# Substitutions in a minibinder against human Calcyclin-binding protein

The target is human Calcyclin-binding protein: ASEELQKDLEEVKVLLEKATRKRVRDALTAEKSKIETEIKNKMQQKSQKKAELLDNEKPAAVVAPITTGYTVKISNYGWDQSDKFVKIYITLTGVHQVPTENVQVHFTERSFDLLVKNLNGKSYSMIVNNLLKPISVEGSSKKVKTDTVLILCRKKVENTRWDYLTQVEKECKEKEKPSYDTETDPSEGLMNVLKKIYEDGDDDMKRTINKAWVESREKQAKGDTEF

The starting binder is: SREMMRRMMIRMLKRRYREVKDDIIFATTFIELLEELGREEYKKLISLLKKERRALMRQHYMLKMEIYRLKAQ

Predicted starting complex, target first:
Amino acid sequence: ASEELQKDLEEVKVLLEKATRKRVRDALTAEKSKIETEIKNKMQQKSQKKAELLDNEKPAAVVAPITTGYTVKISNYGWDQSDKFVKIYITLTGVHQVPTENVQVHFTERSFDLLVKNLNGKSYSMIVNNLLKPISVEGSSKKVKTDTVLILCRKKVENTRWDYLTQVEKECKEKEKPSYDTETDPSEGLMNVLKKIYEDGDDDMKRTINKAWVESREKQAKGDTEF
Amino acid sequence: SREMMRRMMIRMLKRRYREVKDDIIFATTFIELLEELGREEYKKLISLLKKERRALMRQHYMLKMEIYRLKAQ
Repeated sequence: ASEELQKDLEEVKVLLEKATRKRVRDALTAEKSKIETEIKNKMQQKSQKKAELLDNEKPAAVVAPITTGYTVKISNYGWDQSDKFVKIYITLTGVHQVPTENVQVHFTERSFDLLVKNLNGKSYSMIVNNLLKPISVEGSSKKVKTDTVLILCRKKVENTRWDYLTQVEKECKEKEKPSYDTETDPSEGLMNVLKKIYEDGDDDMKRTINKAWVESREKQAKGDTEF
Repeated sequence: SREMMRRMMIRMLKRRYREVKDDIIFATTFIELLEELGREEYKKLISLLKKERRALMRQHYMLKMEIYRLKAQ
């Protein structure tokens, strides 16, 4: 079944490469997305009762010179939970091949920090302060799996659902009043604002927009690309 | 192959991810320039631009998560 869906997906991709008409391309893109979602659902056959949690955290290929001592802040992670644990999945390609002493975790009742030394010529650090609820330091641990560090934070009060990982996340989410509209493209929203103010703006505004365009291109060219 | 299809989909998402990051960089640069000018009539515009930038940041994060999900397969 998943083999047939993947064959269908490949054929749609080939057709999309050849299609030139917008209506046809739009139809193929929609079908491609539908097939991708169906494949996703079937490949994740284990009971996924937590619809809001994305647990597929994998690092971007962060390629750097073989410079030891350079520390990268980890931004690639996911988390989920069980009755007893909050589980943080940190994907670090090759981490299972470094010595165990190079994967260090320190816990407190409301935090953990991870330091991975000498992986791919770099060190990796992740500090999570202000965990949403207390954890048991003695009951918390880490496991190193293929390309993954799993942080197991033992809940101090078991069977208590964490809706967020950190207190900061909770405060940000509860203060925001998002009108979630997945049909609205944020890039289009920005462009619409720019078109309007460029048409209505004075020469100072037009010059500022042009300056922002030029300066941002320089920053875009110089920025580290996670992917 | 299945691996080839997954890699192609990841490449398409990475392209969009970079495009959204570029938009965030532009919006940030523009906001900073407007703040440097310090004119009161720009306050509402700056607020609107920050709202649009927050939406872009959410999209950027969601694209990142989907790329990682596919790479885990």

All structures and binding effects here are computed rather than measured, and may be mistaken.

Candidate 1. Lys71Met replaces a lysine in the binder's second helix that has no stable target contact. The variant is expected to bind on par with the reference, here the starting binder. Met71 only grazes target Phe227, probably too lightly to matter, and is not kept.

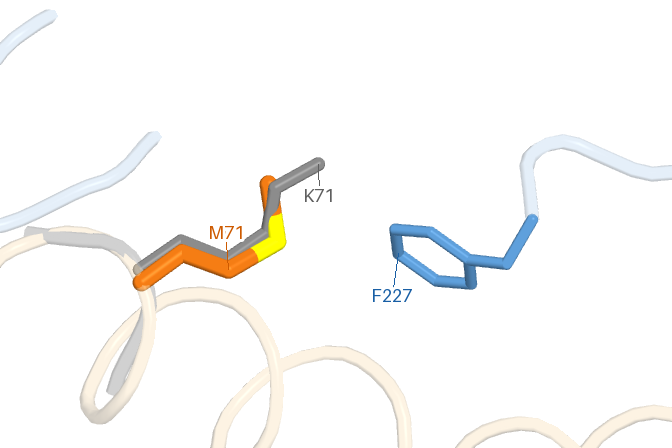
Lys71Met beside target Phe227, with the old side chain gray, the new one orange and target residues blue. Throughout, dashed lines are the polar contacts of just the one model drawn; the text counts only contacts that most of the models share.

Candidate 2. Lys14Val/Ile25Asp/Gln59Met alters both binder helices. In the first, Lys14 lies against target Phe227, and Ile25 against target Ser216, Lys219 and Gln220; in the second, Gln59 meets target Pro186. With these substitutions in place, predicted binding is weaker than for the reference. Val14 and Met59 keep the old partners, and Met59 adds target Arg23, but Asp25 retains only Gln220. Trading hydrophobic packing for a charge at 25 is a plausible cause, though it is not tested alone.

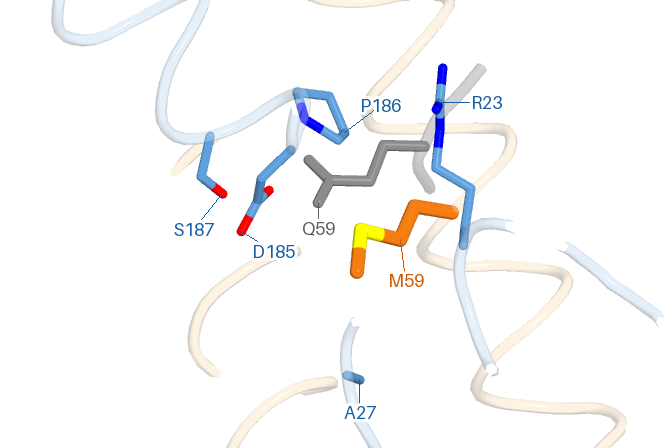
Gln59Met with target Arg23, Asp185, Pro186 and Ser187.

Candidate 3. Tyr17Trp/Phe26Asn/Leu49Val changes two first-helix aromatics: Tyr17 contacts target Glu226 and Phe227, and Phe26 sits among target Leu194, Ala212, Trp213 and Ser216. Second-helix Leu49 brushes target Leu190 and Val193. Relative to the reference, the set is predicted to make a far poorer binder. No reliable bound arrangement emerges, so new contacts cannot be read. Losing the Phe26 ring from its hydrophobic surroundings is the likeliest explanation, but any of the three may contribute.

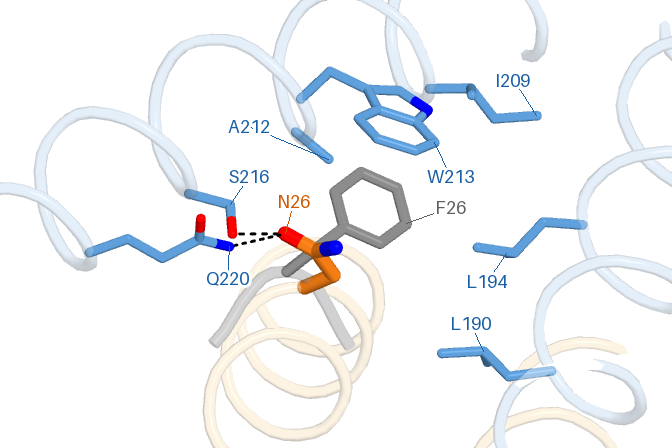
Phe26Asn with target Leu194, Ala212, Trp213 and Ser216.

Candidate 4. Asp22Asn/Gln59Glu changes first-helix Asp22, whose backbone hydrogen-bonds to target Gln220, and Gln59, which rests on target Pro186. The predicted verdict is an equivalent binder, so the reference stands. Both contacts survive, as expected for a backbone bond at least. Glu59 brings a like charge near target Asp185 without evident net cost.

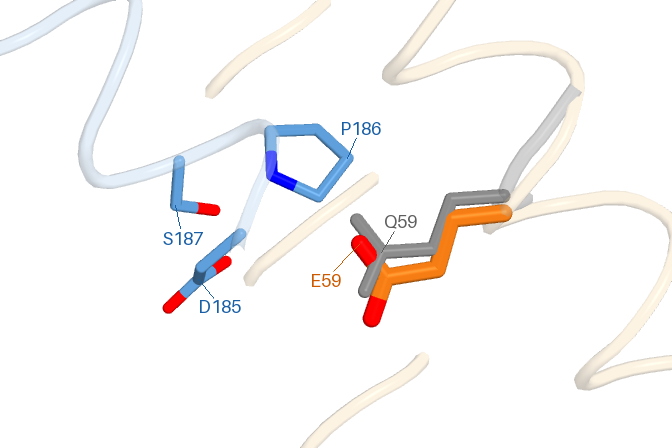
Gln59Glu with target Asp185, Pro186 and Ser187.

Candidate 5. Met5Glu/Arg69Asp/Lys71Phe replaces residues near the binder's two ends, none in lasting contact with the target. Carrying them, the binder is expected to attach about as firmly as the reference. Glu5 forms a salt bridge with target Arg110 and Phe71 leans on target Phe227, while binder Tyr68 loses its hydrogen bond to target Glu226. Gains and losses may cancel, and none of the three is kept.

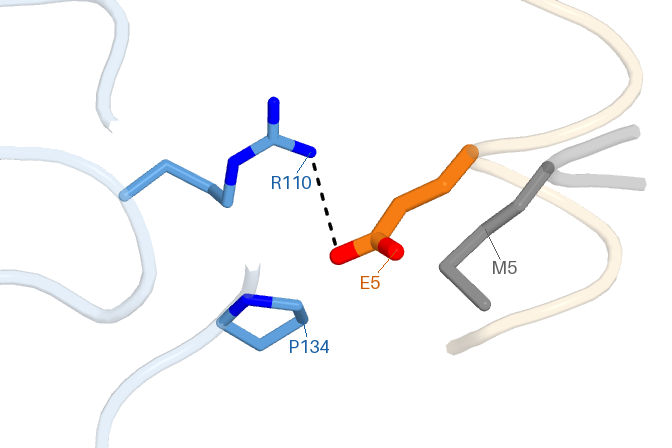
Met5Glu with target Arg110 and Pro134.

Candidate 6. Lys71Ile puts a branched hydrophobic side chain in place of the unengaged lysine. Against the reference, the variant ties on predicted affinity and is set aside. Ile71 only skims target Phe227, suggesting that this position is peripheral.

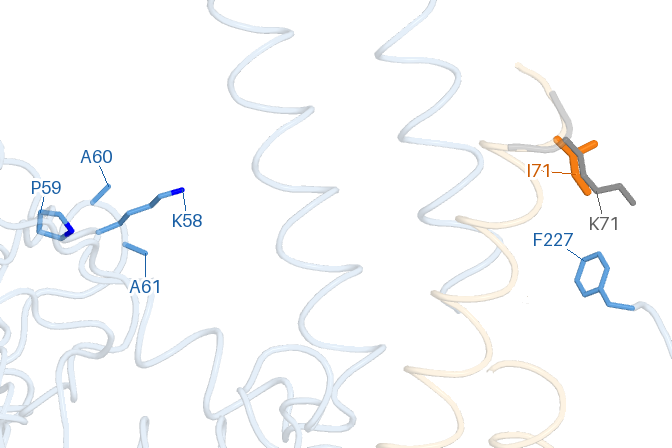
Lys71Ile with target Lys58, Pro59, Ala60, Ala61 and Phe227.

Candidate 7. Lys64Phe replaces a second-helix lysine that lies on target Glu226 and Phe227 and forms a salt bridge with the former. The variant is predicted to show weaker binding than the reference. Phe64 keeps only Phe227. In the shifted pose, binder Tyr17 loses its hydrogen bond to Glu226, and binder Leu34 leaves target Met205 and Thr208. These losses together may explain the decline.

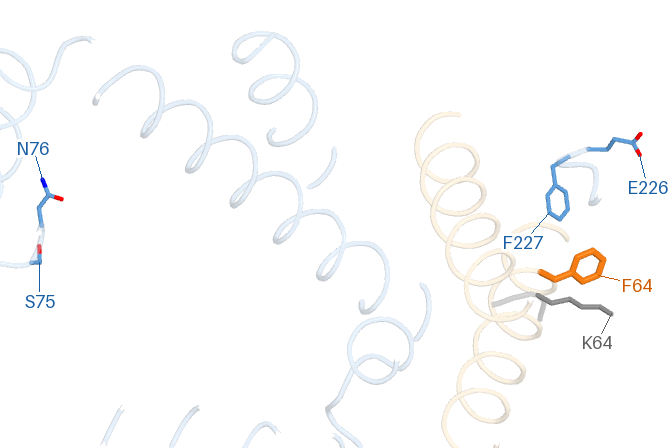
Lys64Phe with target Ser75, Asn76, Glu226 and Phe227.

Candidate 8. Met5Asn/Met12Trp changes two first-helix methionines with no regular target partner. With the pair in place, modelled binding is about the same as for the reference, which stays. Asn5 reaches target Lys18, and Trp12 settles against target Val12, Leu15, Ala27, Leu28 and Glu31. The contacts do not explain why this added packing brings no gain.

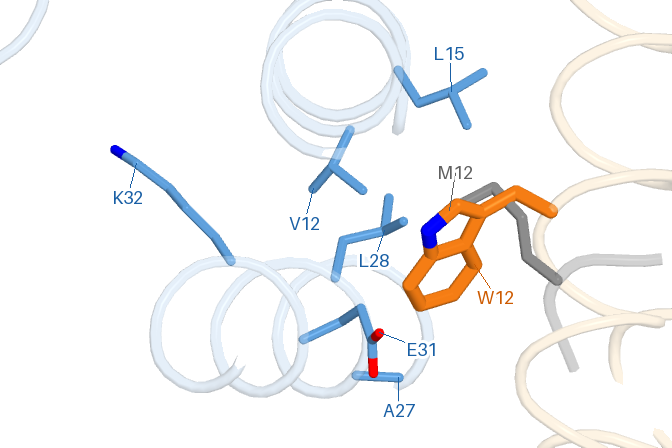
Met12Trp with target Val12, Leu15, Ala27, Leu28 and Glu31.

Candidate 9. Leu37Gln/Lys44Tyr/Gln59Leu changes first-helix Leu37, which brushes target Thr208, second-helix Lys44, which has no settled contact, and Gln59 on target Pro186. Relative to the reference, the set is predicted to make a slightly better binder, and this becomes the new reference. Gln37 hydrogen-bonds to Thr208, Leu59 stays on Pro186, and Tyr44 remains unengaged. The new bond or the more hydrophobic partner for proline could account for the gain; their effects are not separated.

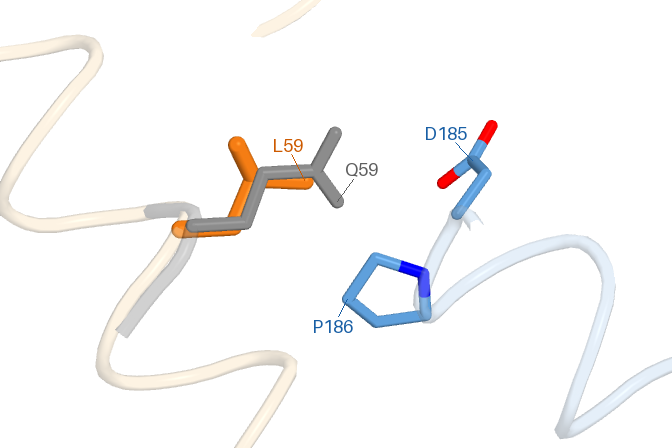
Gln59Leu with target Asp185 and Pro186.

Candidate 10. Lys21Thr shortens a first-helix side chain that hydrogen-bonds to the backbone of target Asp224. Carrying it, the binder is expected to attach with about equal firmness, and the reference is unchanged. Thr21 finds no partner, and binder Lys64 loses its salt bridge to target Glu226. Binder Arg18 gains a hydrogen bond to the backbone of target Phe227, which may compensate.

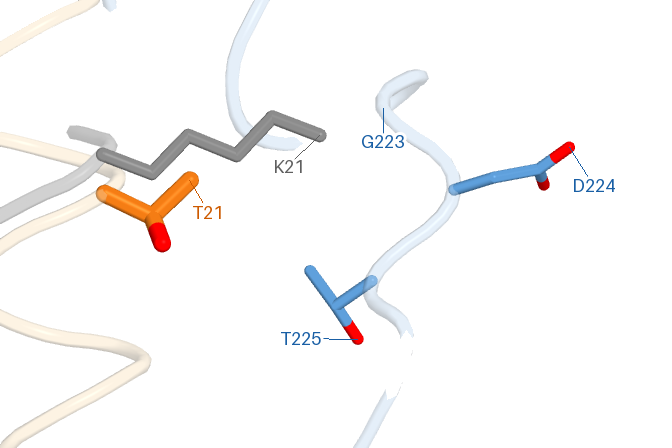
Lys21Thr with target Gly223, Asp224 and Thr225.

Candidate 11. Asp22Ser/Arg39Asn/Arg69Leu alters Asp22 beside target Gln220, the binder loop's Arg39, which pairs with target Asp204, and the unengaged Arg69. Against the reference, the variant loses on computed affinity. Ser22 hydrogen-bonds to Gln220 and Leu69 reaches target Val24, but Asn39 makes no lasting contact. The missing salt bridge is a reasonable suspect, although the other substitutions and a shift in pose confound it.

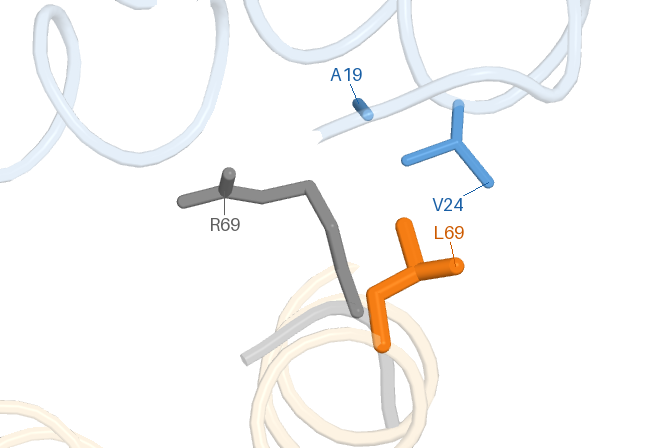
Arg69Leu with target Ala19 and Val24.

Candidate 12. Leu45Ile reshapes a second-helix side chain resting on target Ile197 and Met205. The variant is expected to show slightly stronger binding than the reference, and it takes over that role. Ile45 keeps only Ile197, but binder Leu49 now reaches that residue too, and binder Leu33 regains target Thr208. The different branching may let neighboring side chains fit a little better.

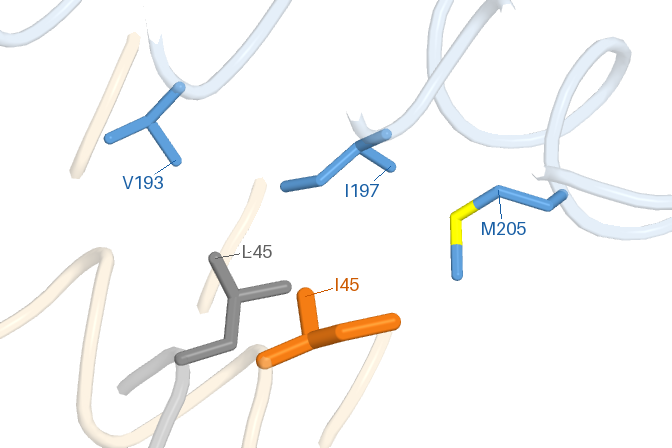
Leu45Ile with target Val193, Ile197 and Met205.

Candidate 13. Glu52Ile/Lys71Met changes second-helix Glu52, which lies against target Gly189, Leu190 and Val193, and Lys71, now grazing target Phe227. With both in place, predicted binding is stronger than for the reference, and both are carried forward. Ile52 nestles against target Tyr180, Leu190 and Val193, while Met71 still only grazes Phe227. Binder Tyr44 now meets target Lys177 and Pro178 and hydrogen-bonds to the latter's backbone. Since Lys71Met alone is neutral in the starting binder, the gain probably comes from replacing a charge on a hydrophobic patch with isoleucine.

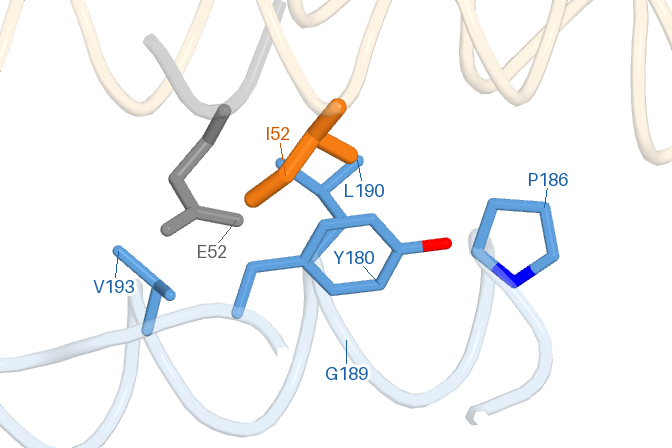
Glu52Ile with target Tyr180, Gly189, Leu190 and Val193.

Candidate 14. Arg16His/Thr29His changes two first-helix residues. Arg16 forms a salt bridge with target Asp185 and a hydrogen bond with target Ser187; Thr29 touches target Ala212 and hydrogen-bonds to target Lys219. The predicted verdict is an equivalent binder, and the pair is not adopted. His16 loses both partners, whereas His29 keeps the old ones and adds a hydrogen bond to target Glu215, so the effects may offset each other.

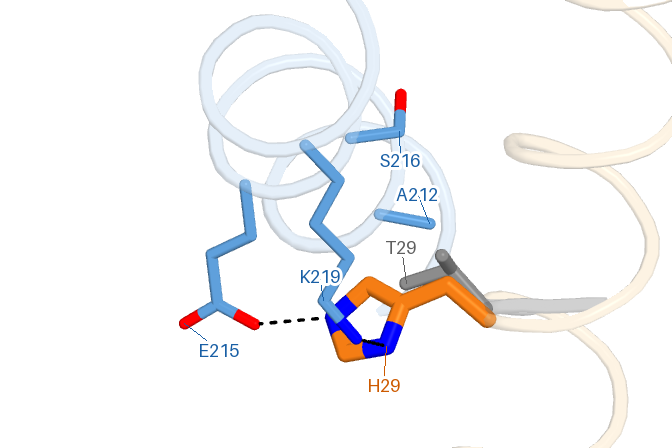
Thr29His with target Ala212, Glu215, Ser216 and Lys219.

The best design overall is candidate 13, which carries Leu37Gln/Lys44Tyr/Leu45Ile/Glu52Ile/Gln59Leu/Lys71Met. It has a confidently modelled interface and is predicted to bind far better than the starting binder.

Its sequence is: SREMMRRMMIRMLKRRYREVKDDIIFATTFIELLEEQGREEYKYIISLLKKIRRALMRLHYMLKMEIYRLMAQ

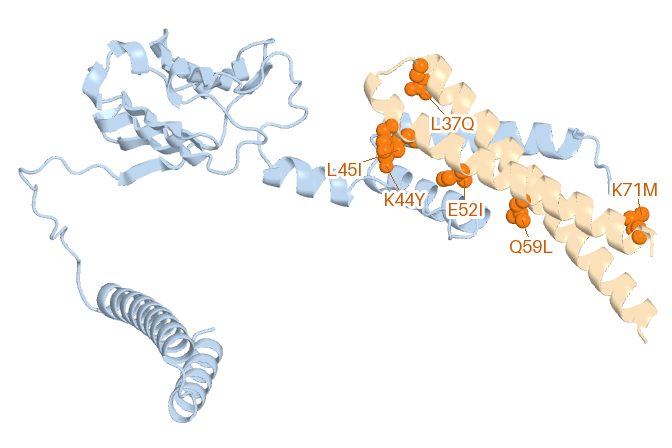
The final complex, with the target pale blue, the binder pale orange and side chains that differ from the start as orange spheres.

The predictions favor a hydrophobic core against the target's helices from Pro186 to Gln220. On the binder's first helix, this means aromatics at 26 and 30, facing target Leu194, Ala212 and their neighbors, flanked by aliphatic residues at 25, 33 and 34. On the second, it means isoleucine at 45 against target Ile197 and at 52 against target Tyr180, Leu190 and Val193. Binder Gln37, Tyr44 and Leu59 are modestly favored as a group.

Around the core, the best model pairs binder Arg39 with target Asp202 and Asp204, binder Glu32 with target Lys219, binder Lys64 with target Glu226, and binder Arg16 with target Asp185. The last two pairings can each lapse without net predicted cost when other contacts form.

The predictions argue against phenylalanine at binder position 64 and, from combined substitutions only, against aspartate at 25 or asparagine at 26 or 39. The changes tried at binder positions 5, 12, 21 and 71 show no clear benefit, and reaching for the target's N-terminal region appears less useful than matching the chemistry of the main site.